Mutations at the interface of an antibody Fv with an archaeal ferredoxin

The binding site on this archaeal ferredoxin mixes nonpolar side chains with exposed polar groups, spread over loops, helices and strands. A binder has to cover the nonpolar surface closely while offering hydrogen bonds to the polar groups it shields from water. All structures and outcomes here are computed rather than measured, with each effect inferred by comparing predicted interfaces.

Target sequence: MVIEKKIYRVVYSKEKCISAFTCVAFYGDRWAINNDDNKADLIGGKEESPGIWTTEFTEDELELFYKSAEVCPVFAIEIYEKDSGKKIFPVE

Starting Fv: VH: EVQLVESGGGLVQPGGSLRLSCAASGFTFSDYGIHWVRQAPGKGLEWVASIILYLDFTSYADSVKGRFTISADTSKNTAYLQMNSLRAEDTAVYYCARDIGSRTGGPIYTLYYFEYWGQGTLVTVSS VL: DIQMTQSPSSLSASVGDRVTITCRASQSIRNYLAWYQQKPGKAPKLLIYSASSLQSGVPSRFSGSRSGTDFTLTISSLQPEDFATYYCQQAVSVFATFGQGTKVEIK

In silico complex, binder last:
Amino acid sequence: MVIEKKIYRVVYSKEKCISAFTCVAFYGDRWAINNDDNKADLIGGKEESPGIWTTEFTEDELELFYKSAEVCPVFAIEIYEKDSGKKIFPVE
Amino acid sequence: EVQLVESGGGLVQPGGSLRLSCAASGFTFSDYGIHWVRQAPGKGLEWVASIILYLDFTSYADSVKGRFTISADTSKNTAYLQMNSLRAEDTAVYYCARDIGSRTGGPIYTLYYFEYWGQGTLVTVSS
Amino acid sequence: DIQMTQSPSSLSASVGDRVTITCRASQSIRNYLAWYQQKPGKAPKLLIYSASSLQSGVPSRFSGSRSGTDFTLTISSLQPEDFATYYCQQAVSVFATFGQGTKVEIK
Repeated sequence: MVIEKKIYRVVYSKEKCISAFTCVAFYGDRWAINNDDNKADLIGGKEESPGIWTTEFTEDELELFYKSAEVCPVFAIEIYEKDSGKKIFPVE
Repeated sequence: EVQLVESGGGLVQPGGSLRLSCAASGFTFSDYGIHWVRQAPGKGLEWVASIILYLDFTSYADSVKGRFTISADTSKNTAYLQMNSLRAEDTAVYYCARDIGSRTGGPIYTLYYFEYWGQGTLVTVSS
Repeated sequence: DIQMTQSPSSLSASVGDRVTITCRASQSIRNYLAWYQQKPGKAPKLLIYSASSLQSGVPSRFSGSRSGTDFTLTISSLQPEDFATYYCQQAVSVFATFGQGTKVEIK
């Protein structure tokens, strides 16, 4: 039996970051402070377009990525299911 | 009981230096940010500098950047504000404050509510 | 660079009056706003955090509210001990900013 873990995608809009650093406090393995611009960086992310950073992650990281997105006061961090494109965060 | 006690204020000439101390007790020092807020005589509150211990991060108001340095010694539960190149406009009561924190999973998602304040220490910069 | 604009700068009111102080943020800060009370010669005291949550030990006559970027501190029935200066502060950024303050004087 092959068990496939669901894949998610995080989308970080860096221009929205207001230097709250709550994401770093809650998920420091994947968020770091950039002292050059005083904004958060997504560790392991790639810049798909100017100021938009993404990475994929398995469901094992969903709880912490979700918490890091939820605590961001400006909703700079969005989460999607990879295959469906369903928006996981923010929720309506 | 959370306590913050400032010390090191005094009279200094323009261009001089002072080091303020904020001695903290009653909490795990490294779990919170420590902030300096000043108030010139008859004026409002002005944030000066912060040290966010669990982020290893410091920040400064533009008015003091390059002249003031915030630091901490966790073994002494004390934060410091080194003030160099002092000017008359730096004359104020200097308060240290501890934020409310969000490190432990409470309902509060931002760190920068100043929950506890010291009594303040007066810095006078005068010829 | 979030600016906090507070009004009025001062007011006079009688004991028992309903007092309202407003604060406007220059951009969205959601509900990340604090209110402080400062009495002469004393350190500020946190009254309200998260726009509307009362800090422990604060009398229930104090309340906070938000409409967009406009925030309101209300004292429902002013008491003699409420003579003080009140400050708002955005708590969303490590670069904290305060409003200019509102002095409340008892007639």

HC and LC denote the antibody's heavy and light chains, each numbered sequentially rather than by an antibody numbering scheme. Every design is built on the best design so far and compared with it.

(1) LC V94S replaces a CDR-L3 valine that rests against target F21 and shares a backbone-to-backbone hydrogen bond with target S19. The modelled interface deteriorates sharply, and the starting design is retained. No reliable binding pose emerges. Serine has the same backbone groups, so the likely cause is the loss of a branched, nonpolar side chain that covers the aromatic ring and may hold the loop in shape.

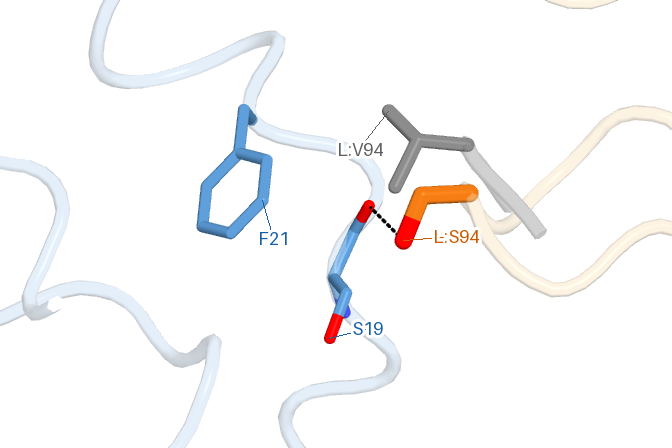
LC V94S beside target S19 and F21, with the old side chain gray, the new one orange and target residues blue. These views use one predicted model apiece and draw its polar contacts as dashes; the text follows the consensus of the predictions, so the two can differ.

(2) HC F57G removes a CDR-H2 ring that lies against target F21 and I33. This design is predicted to bind better and becomes the best design so far. The glycine only grazes target I33 and N35, while HC T58 gains a backbone hydrogen bond to target N35. HC Y54 loses its packing with target A25, and HC L55 with target F21. Glycine may let the loop settle differently, although the contacts alone do not show why this trade is favorable.

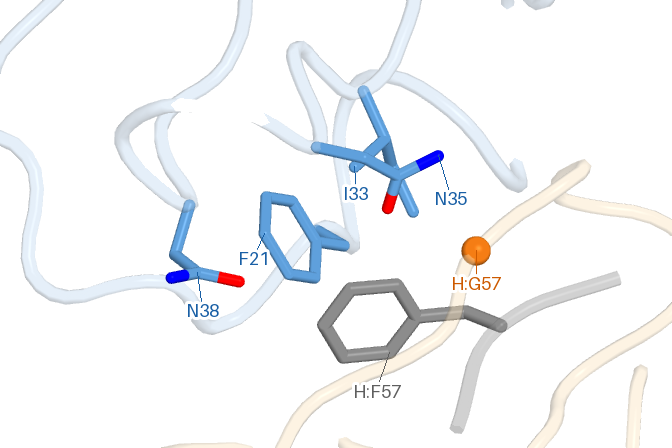
HC F57G with target F21, I33, N35 and N38.

(3) HC Y112F takes the hydroxyl from a CDR-H3 tyrosine that both contacts target A20 and hydrogen-bonds to its backbone. The result is a large predicted loss, and the mutation is dropped. The complex cannot be modelled with confidence. Because the ring is preserved, the hydroxyl is implicated, probably as the partner for a backbone group that is costly to bury unpaired.

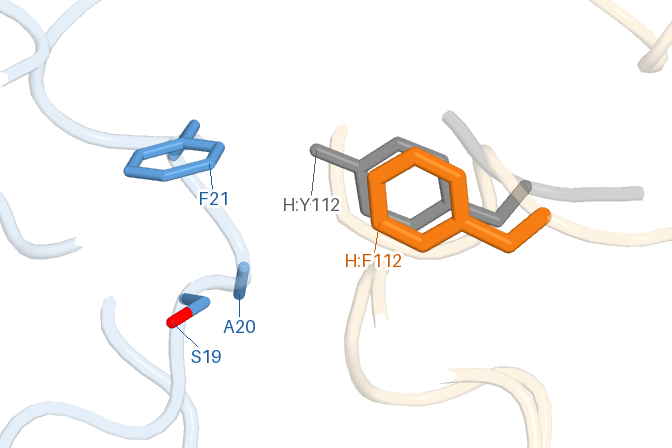
HC Y112F near target S19, A20 and F21.

(4) HC L55I/T110S alters a CDR-H2 leucine seated on target V24, A25 and I33, and a CDR-H3 threonine that brushes target T22. The modelled interaction gets stronger, and both mutations are carried forward. HC I55 meets the same residues as the leucine, HC S110 has no persistent contact, and HC L111 now packs against target A25. The hydrogen bonds from HC T58 to target N35 and from LC S93 to the target I18 backbone disappear. Isoleucine may fit the nonpolar patch better, or the smaller serine may let CDR-H3 shift, but the two effects cannot be separated.

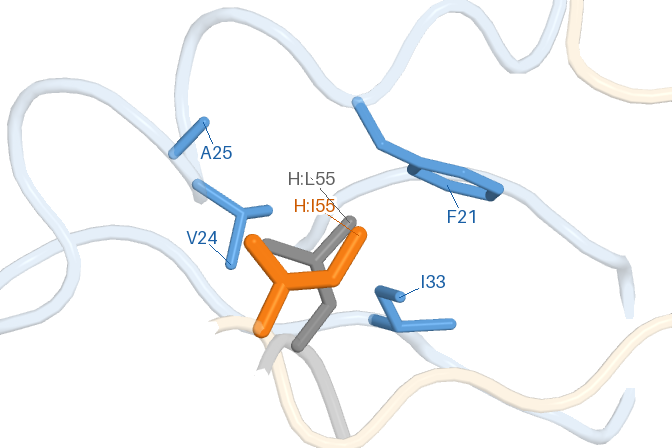
HC L55I among target F21, V24, A25 and I33.

(5) HC I55V and LC R30M/F95S change three contact sites. HC I55 covers target V24, A25 and I33, and LC F95 in CDR-L3 lies against target S19 and N38. LC R30 in CDR-L1 packs against target P73 and F75 and hydrogen-bonds to the P73 backbone. The combination is predicted to destabilize the complex severely and is discarded. With no dependable pose, the cause is open: two side chains shrink and the third loses its charge and hydrogen-bond donors.

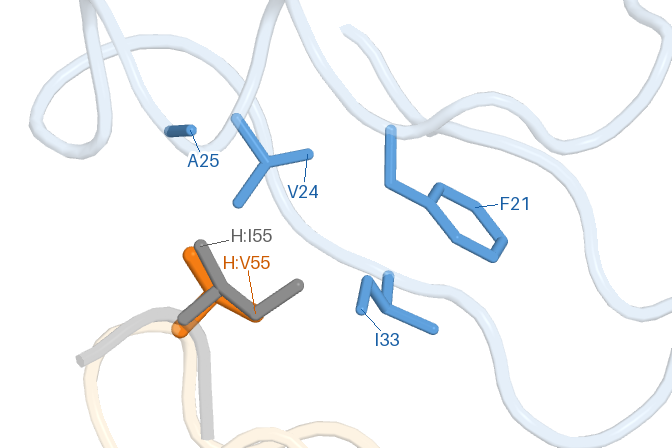
HC I55V with target F21, V24, A25 and I33.

(6) HC I55L/G57L/G101T restores leucine on the target V24, A25 and I33 patch and replaces two glycines. HC G57 has only a glancing contact with target I33, and HC G101 in CDR-H3 has no lasting one. Predicted binding is essentially unchanged, so the design is not adopted. HC L55 keeps target V24 and A25, HC L57 reaches target F21 and I33, and HC T101 makes no stable contact. LC R30 adds a hydrogen bond to the target C72 backbone, and LC S93 packs against target I18. Position 57 can evidently accommodate a larger side chain in this setting, but the added contacts bring no net gain.

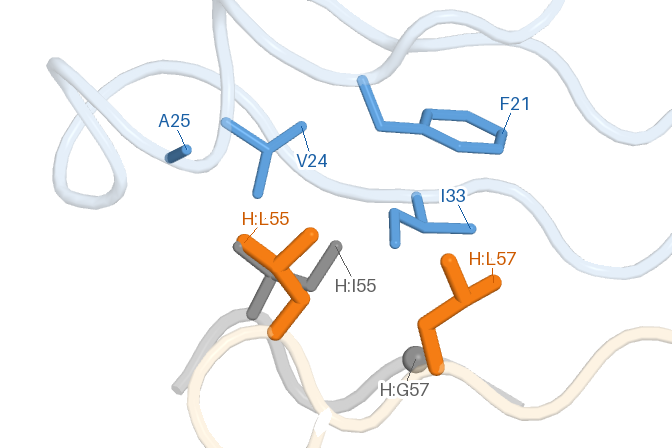
HC I55L/G57L with target F21, V24, A25 and I33.

(7) HC Y54S and LC Y32Q exchange two tyrosines for nonaromatic, polar residues. In the best design so far, the first, in CDR-H2, contacts target A25, and the second, in CDR-L1, lies against target P73. The design is predicted to bind far worse and is set aside. It yields no trustworthy pose. Tyrosine rings suit small nonpolar surfaces such as alanine and proline, so lost packing is a plausible cause, though neither mutation is tested alone.

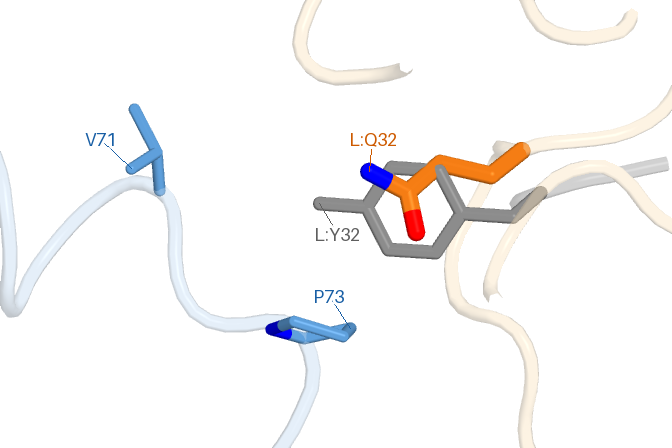
LC Y32Q beside target V71 and P73.

(8) HC G57V/Y112F and LC S93G are combined. HC G57 grazes target I33, HC Y112 contacts target A20 and bonds to its backbone, and LC S93 in CDR-L3 lightly touches target I18, S19 and A20. A large predicted loss follows, and nothing is kept. The binding pose is unresolved. HC Y112F has a similar effect by itself in design 3, so this outcome says little about the other two mutations.

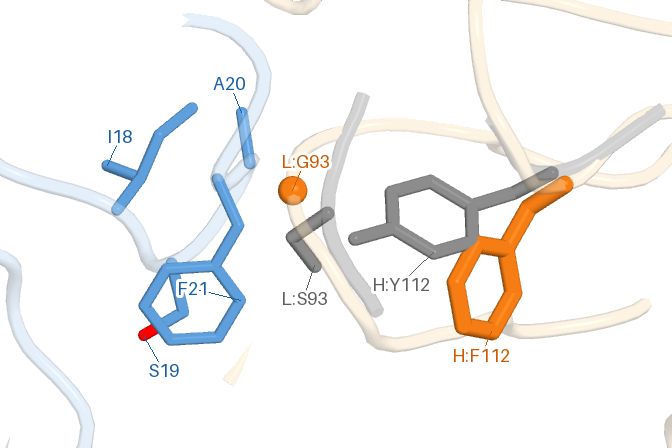
LC S93G and HC Y112F laid onto the earlier design's pose, with target I18, S19, A20 and F21.

(9) HC Y109A and LC Y32D/S93T act on CDR-H3, CDR-L1 and CDR-L3. HC Y109 hydrogen-bonds to target K67 and covers V71, LC Y32 rests on target P73, and LC S93 skims target I18, S19 and A20. The modelled interface holds about level, and the best design so far stays in place. HC A109 merely brushes target T22 and F26, LC D32 has no consistent contact, and LC T93 packs against target I18. LC R30 trades its hydrogen bond to the target P73 backbone for bonds to the V71 and C72 backbones, and leaves target F75. These new contacts may offset the missing rings. Neither tyrosine is indispensable here, which casts some suspicion on HC Y54S in design 7.

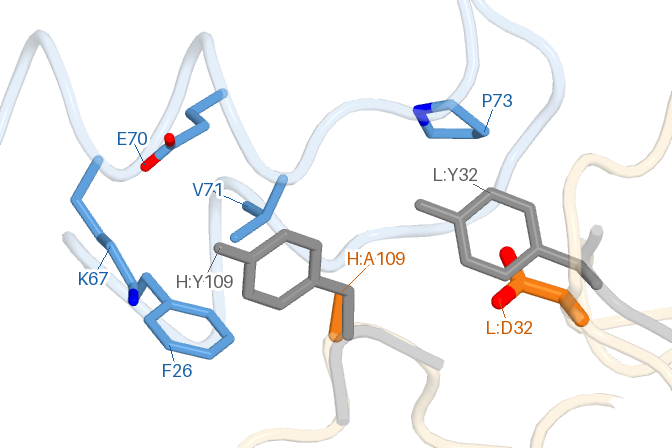
HC Y109A and LC Y32D with target F26, K67, E70, V71 and P73.

(10) LC R30L replaces the arginine that bonds to the target P73 backbone and lies along target P73 and F75. The modelled interaction gets weaker, so arginine stays. Leucine keeps only the packing against target P73. This target loop appears to favor a long side chain with a donor tip, able to cover nonpolar surface and reach backbone carbonyls at once.

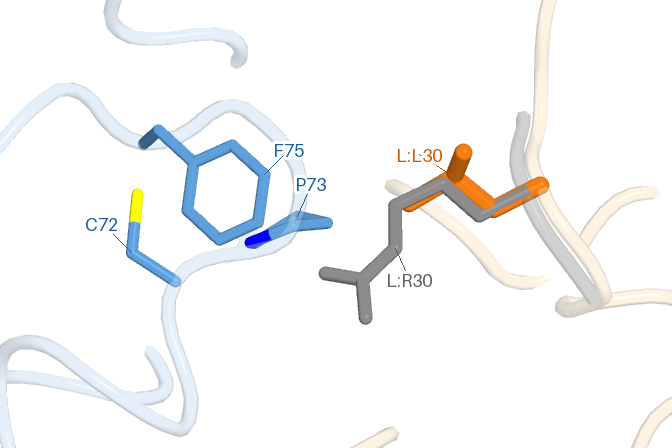
LC R30L beside target C72, P73 and F75.

(11) HC G57D and LC S93Q put larger polar groups at two lightly engaged positions, the glycine next to target I33 and the serine next to target I18, S19 and A20. The design is predicted to bind much worse and is not retained. No credible pose is available to explain why. A carboxylate near isoleucine could be costly to bury, or glutamine could crowd the target loop.

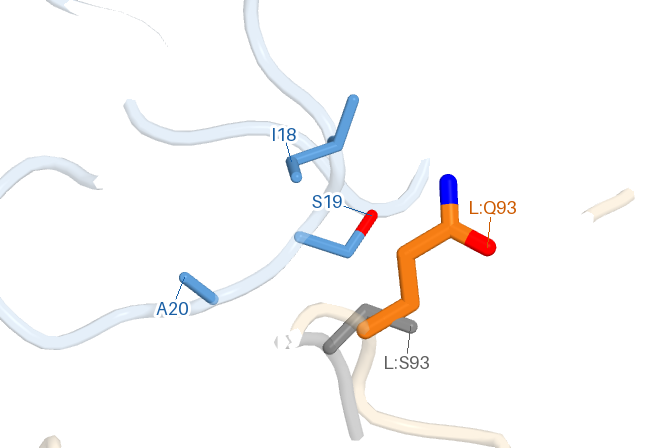
LC S93Q laid onto the earlier design's pose, with target I18, S19 and A20.

(12) HC I108L/Y112R and LC R30P alter a CDR-H3 isoleucine that just reaches target F26, the tyrosine bonded to the target A20 backbone, and the arginine on target P73 and F75. The modelled interface deteriorates greatly, and all three are dropped. The Fv cannot be placed reliably. Designs 3 and 10 make the last two mutations the likelier causes: arginine differs from tyrosine in shape and charge, and proline cannot donate a hydrogen bond.

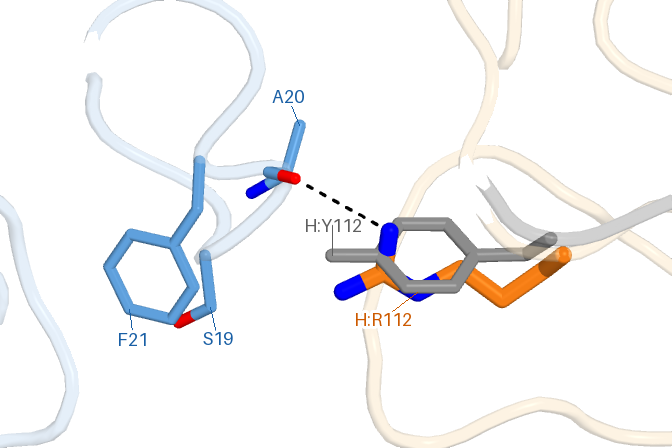
HC Y112R near target S19, A20 and F21.

(13) LC S93P changes only the serine at the edge of target I18, S19 and A20. Proline is predicted to destabilize the complex strongly, and serine is kept. The pose becomes uncertain. Since the serine makes so little contact, the likely problem is that proline restricts the CDR-L3 backbone directly beside LC V94, whose own backbone bonds to target S19.

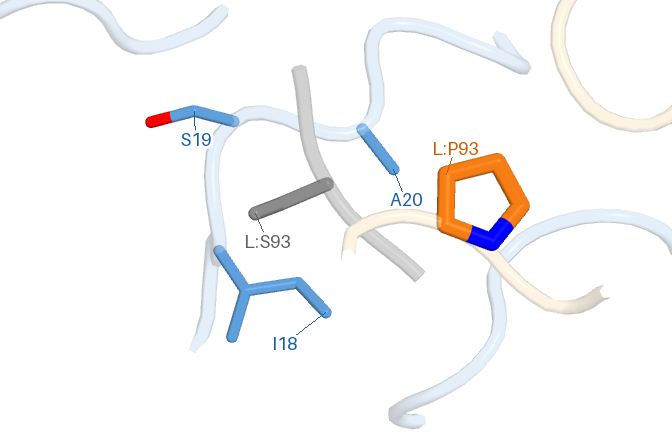
LC S93P with target I18, S19 and A20.

(14) HC I55V and LC V94H shorten the isoleucine on target V24, A25 and I33 and enlarge the valine that packs against target F21 and pairs with the S19 backbone. The predicted loss is large, and neither mutation is carried forward. No convincing pose forms. Together with design 1, this suggests that LC position 94 needs a compact nonpolar residue. However, HC I55V also appears in design 5 and may contribute to both losses.

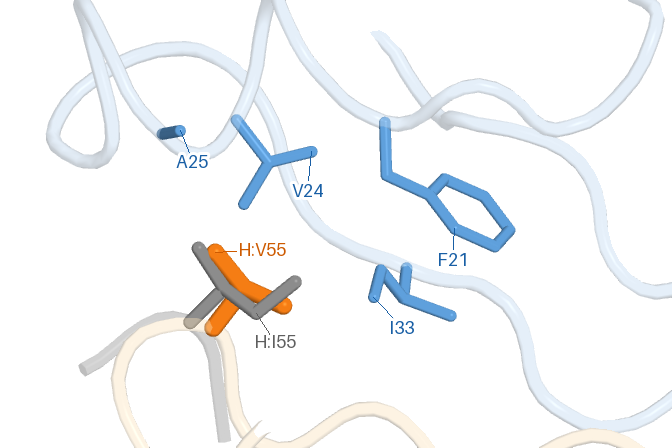
HC I55V among target F21, V24, A25 and I33.

(15) LC S93D introduces a negative charge where serine lightly contacts target I18, S19 and A20. This design is predicted to bind worse and is discarded. The aspartate packs against target I18, while LC F95 loses its contacts with target S19 and N38. A carboxylate is a poor match for isoleucine, and accommodating it may displace the rest of CDR-L3.

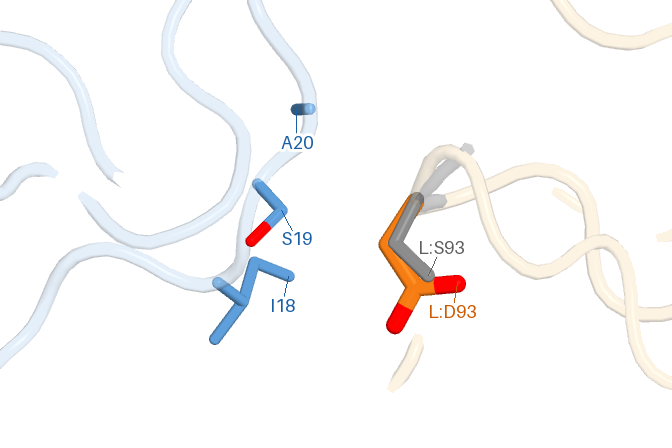
LC S93D beside target I18, S19 and A20.

(16) HC S102L/T104E/P107D changes three CDR-H3 residues. The serine contacts target F26, whereas the threonine and proline have no sustained contact with the target. The modelled interface improves, making this the best design so far. HC L102 packs against target F26, and the two acidic residues still form no regular contacts. Leucine offers the aromatic ring more nonpolar surface, which is a plausible source of the gain, but indirect effects of the other mutations on the loop cannot be excluded.

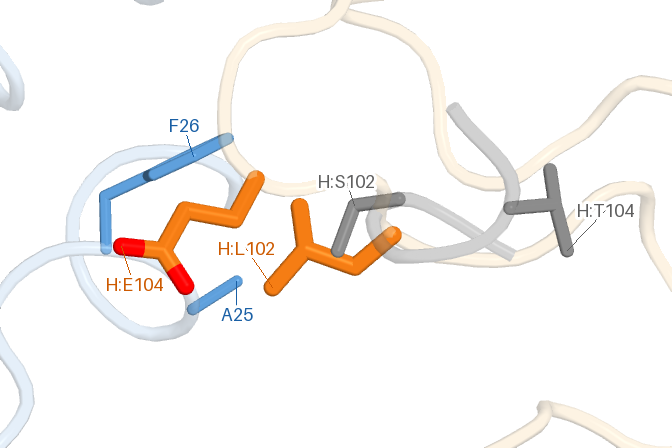
HC S102L/T104E with target A25 and F26.

(17) HC Y54F/I55M/D56F rewrites a stretch of CDR-H2. Here the tyrosine only brushes target A25, the isoleucine covers target V24, A25 and I33, and the aspartate grazes target I33. The modelled interaction gets far weaker, and the design is set aside. No well-defined pose results. More nonpolar surface is evidently not enough, and the new side chains may crowd the patch or disturb the loop's shape.

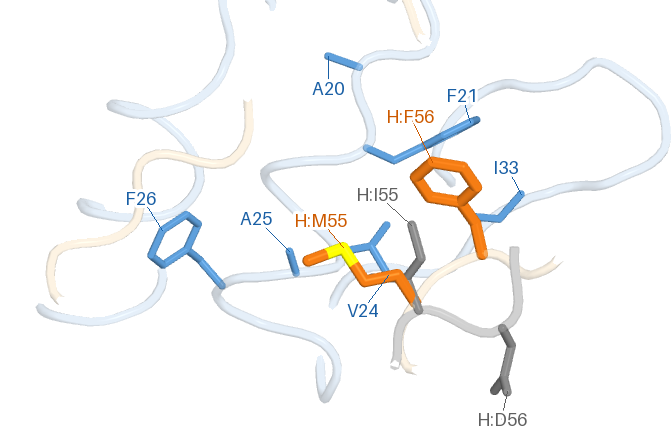
HC I55M/D56F laid onto the earlier design's pose, with target A20, F21, V24, A25, F26 and I33.

(18) HC I55L/L102R/Y109F changes the isoleucine on target V24, A25 and I33, the leucine on target F26, and the tyrosine that packs against target K67 and V71 and hydrogen-bonds to K67. The outcome is a large predicted loss, and the mutations are not kept. HC L55 and R102 contact the same residues as their predecessors, while HC F109 keeps only target V71. Designs 6 and 9 tolerate leucine at 55 and the loss of the tyrosine at 109, albeit alongside other mutations. A charge against target F26 is therefore a reasonable suspect, though it is not isolated.

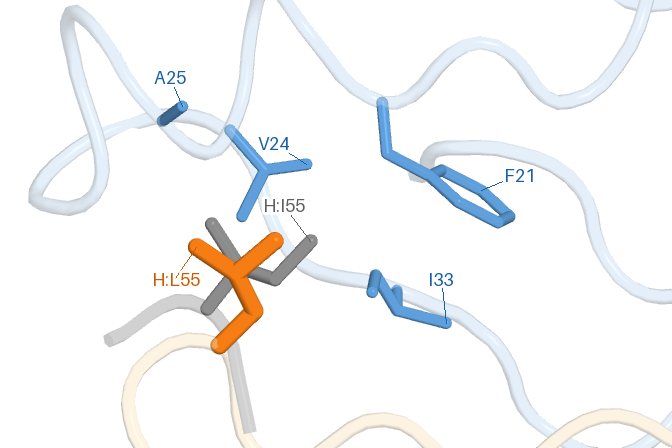
HC I55L with target F21, V24, A25 and I33.

The best design overall is design 16, which carries HC L55I/F57G/S102L/T104E/P107D/T110S and an unchanged LC. It is predicted to bind far better than the starting Fv, with moderate confidence in the modelled interface.

Final Fv: VH: EVQLVESGGGLVQPGGSLRLSCAASGFTFSDYGIHWVRQAPGKGLEWVASIILYIDGTSYADSVKGRFTISADTSKNTAYLQMNSLRAEDTAVYYCARDIGLREGGDIYSLYYFEYWGQGTLVTVSS VL: DIQMTQSPSSLSASVGDRVTITCRASQSIRNYLAWYQQKPGKAPKLLIYSASSLQSGVPSRFSGSRSGTDFTLTISSLQPEDFATYYCQQAVSVFATFGQGTKVEIK

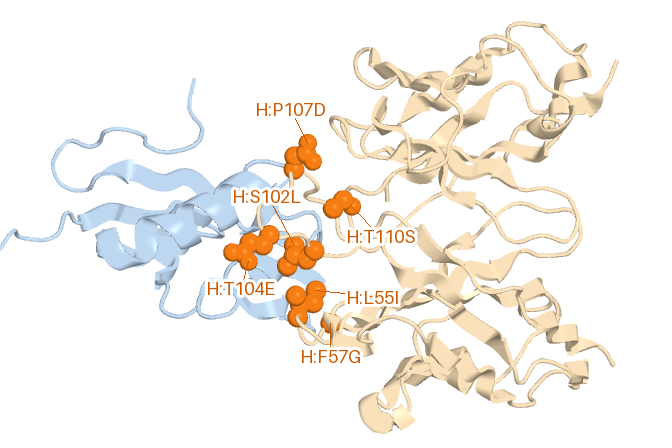
The whole final complex, with the target pale blue, the binder pale orange and side chains that differ from the start as orange spheres.

For this target, the predictions favor hydrogen bonds to exposed loop backbone, supported by closely fitted nonpolar side chains. The clearest preferences are tyrosine at HC 112 for target A20, valine at LC 94 for target S19 and F21, and arginine at LC 30 for target P73 and F75. Glycine is favored over phenylalanine at HC 57. On evidence from combined mutations, isoleucine or leucine at HC 55 suits target V24, A25 and I33, and leucine at HC 102 suits target F26. LC V92 against target I18 and P73 and LC F95 against target S19 and N38 extend the interface, though neither is tested alone. HC Y109 and LC Y32 also make contacts but appear replaceable in at least one combination.

The predictions argue against removing the HC Y112 hydroxyl, making LC 94 polar, or replacing LC R30 with a purely nonpolar residue. LC 93 appears to need a small, uncharged side chain, with proline and aspartate both disfavored. More tentatively, they discourage shrinking HC 55, adding bulk across HC 54 to 56, and placing a charge against target F26.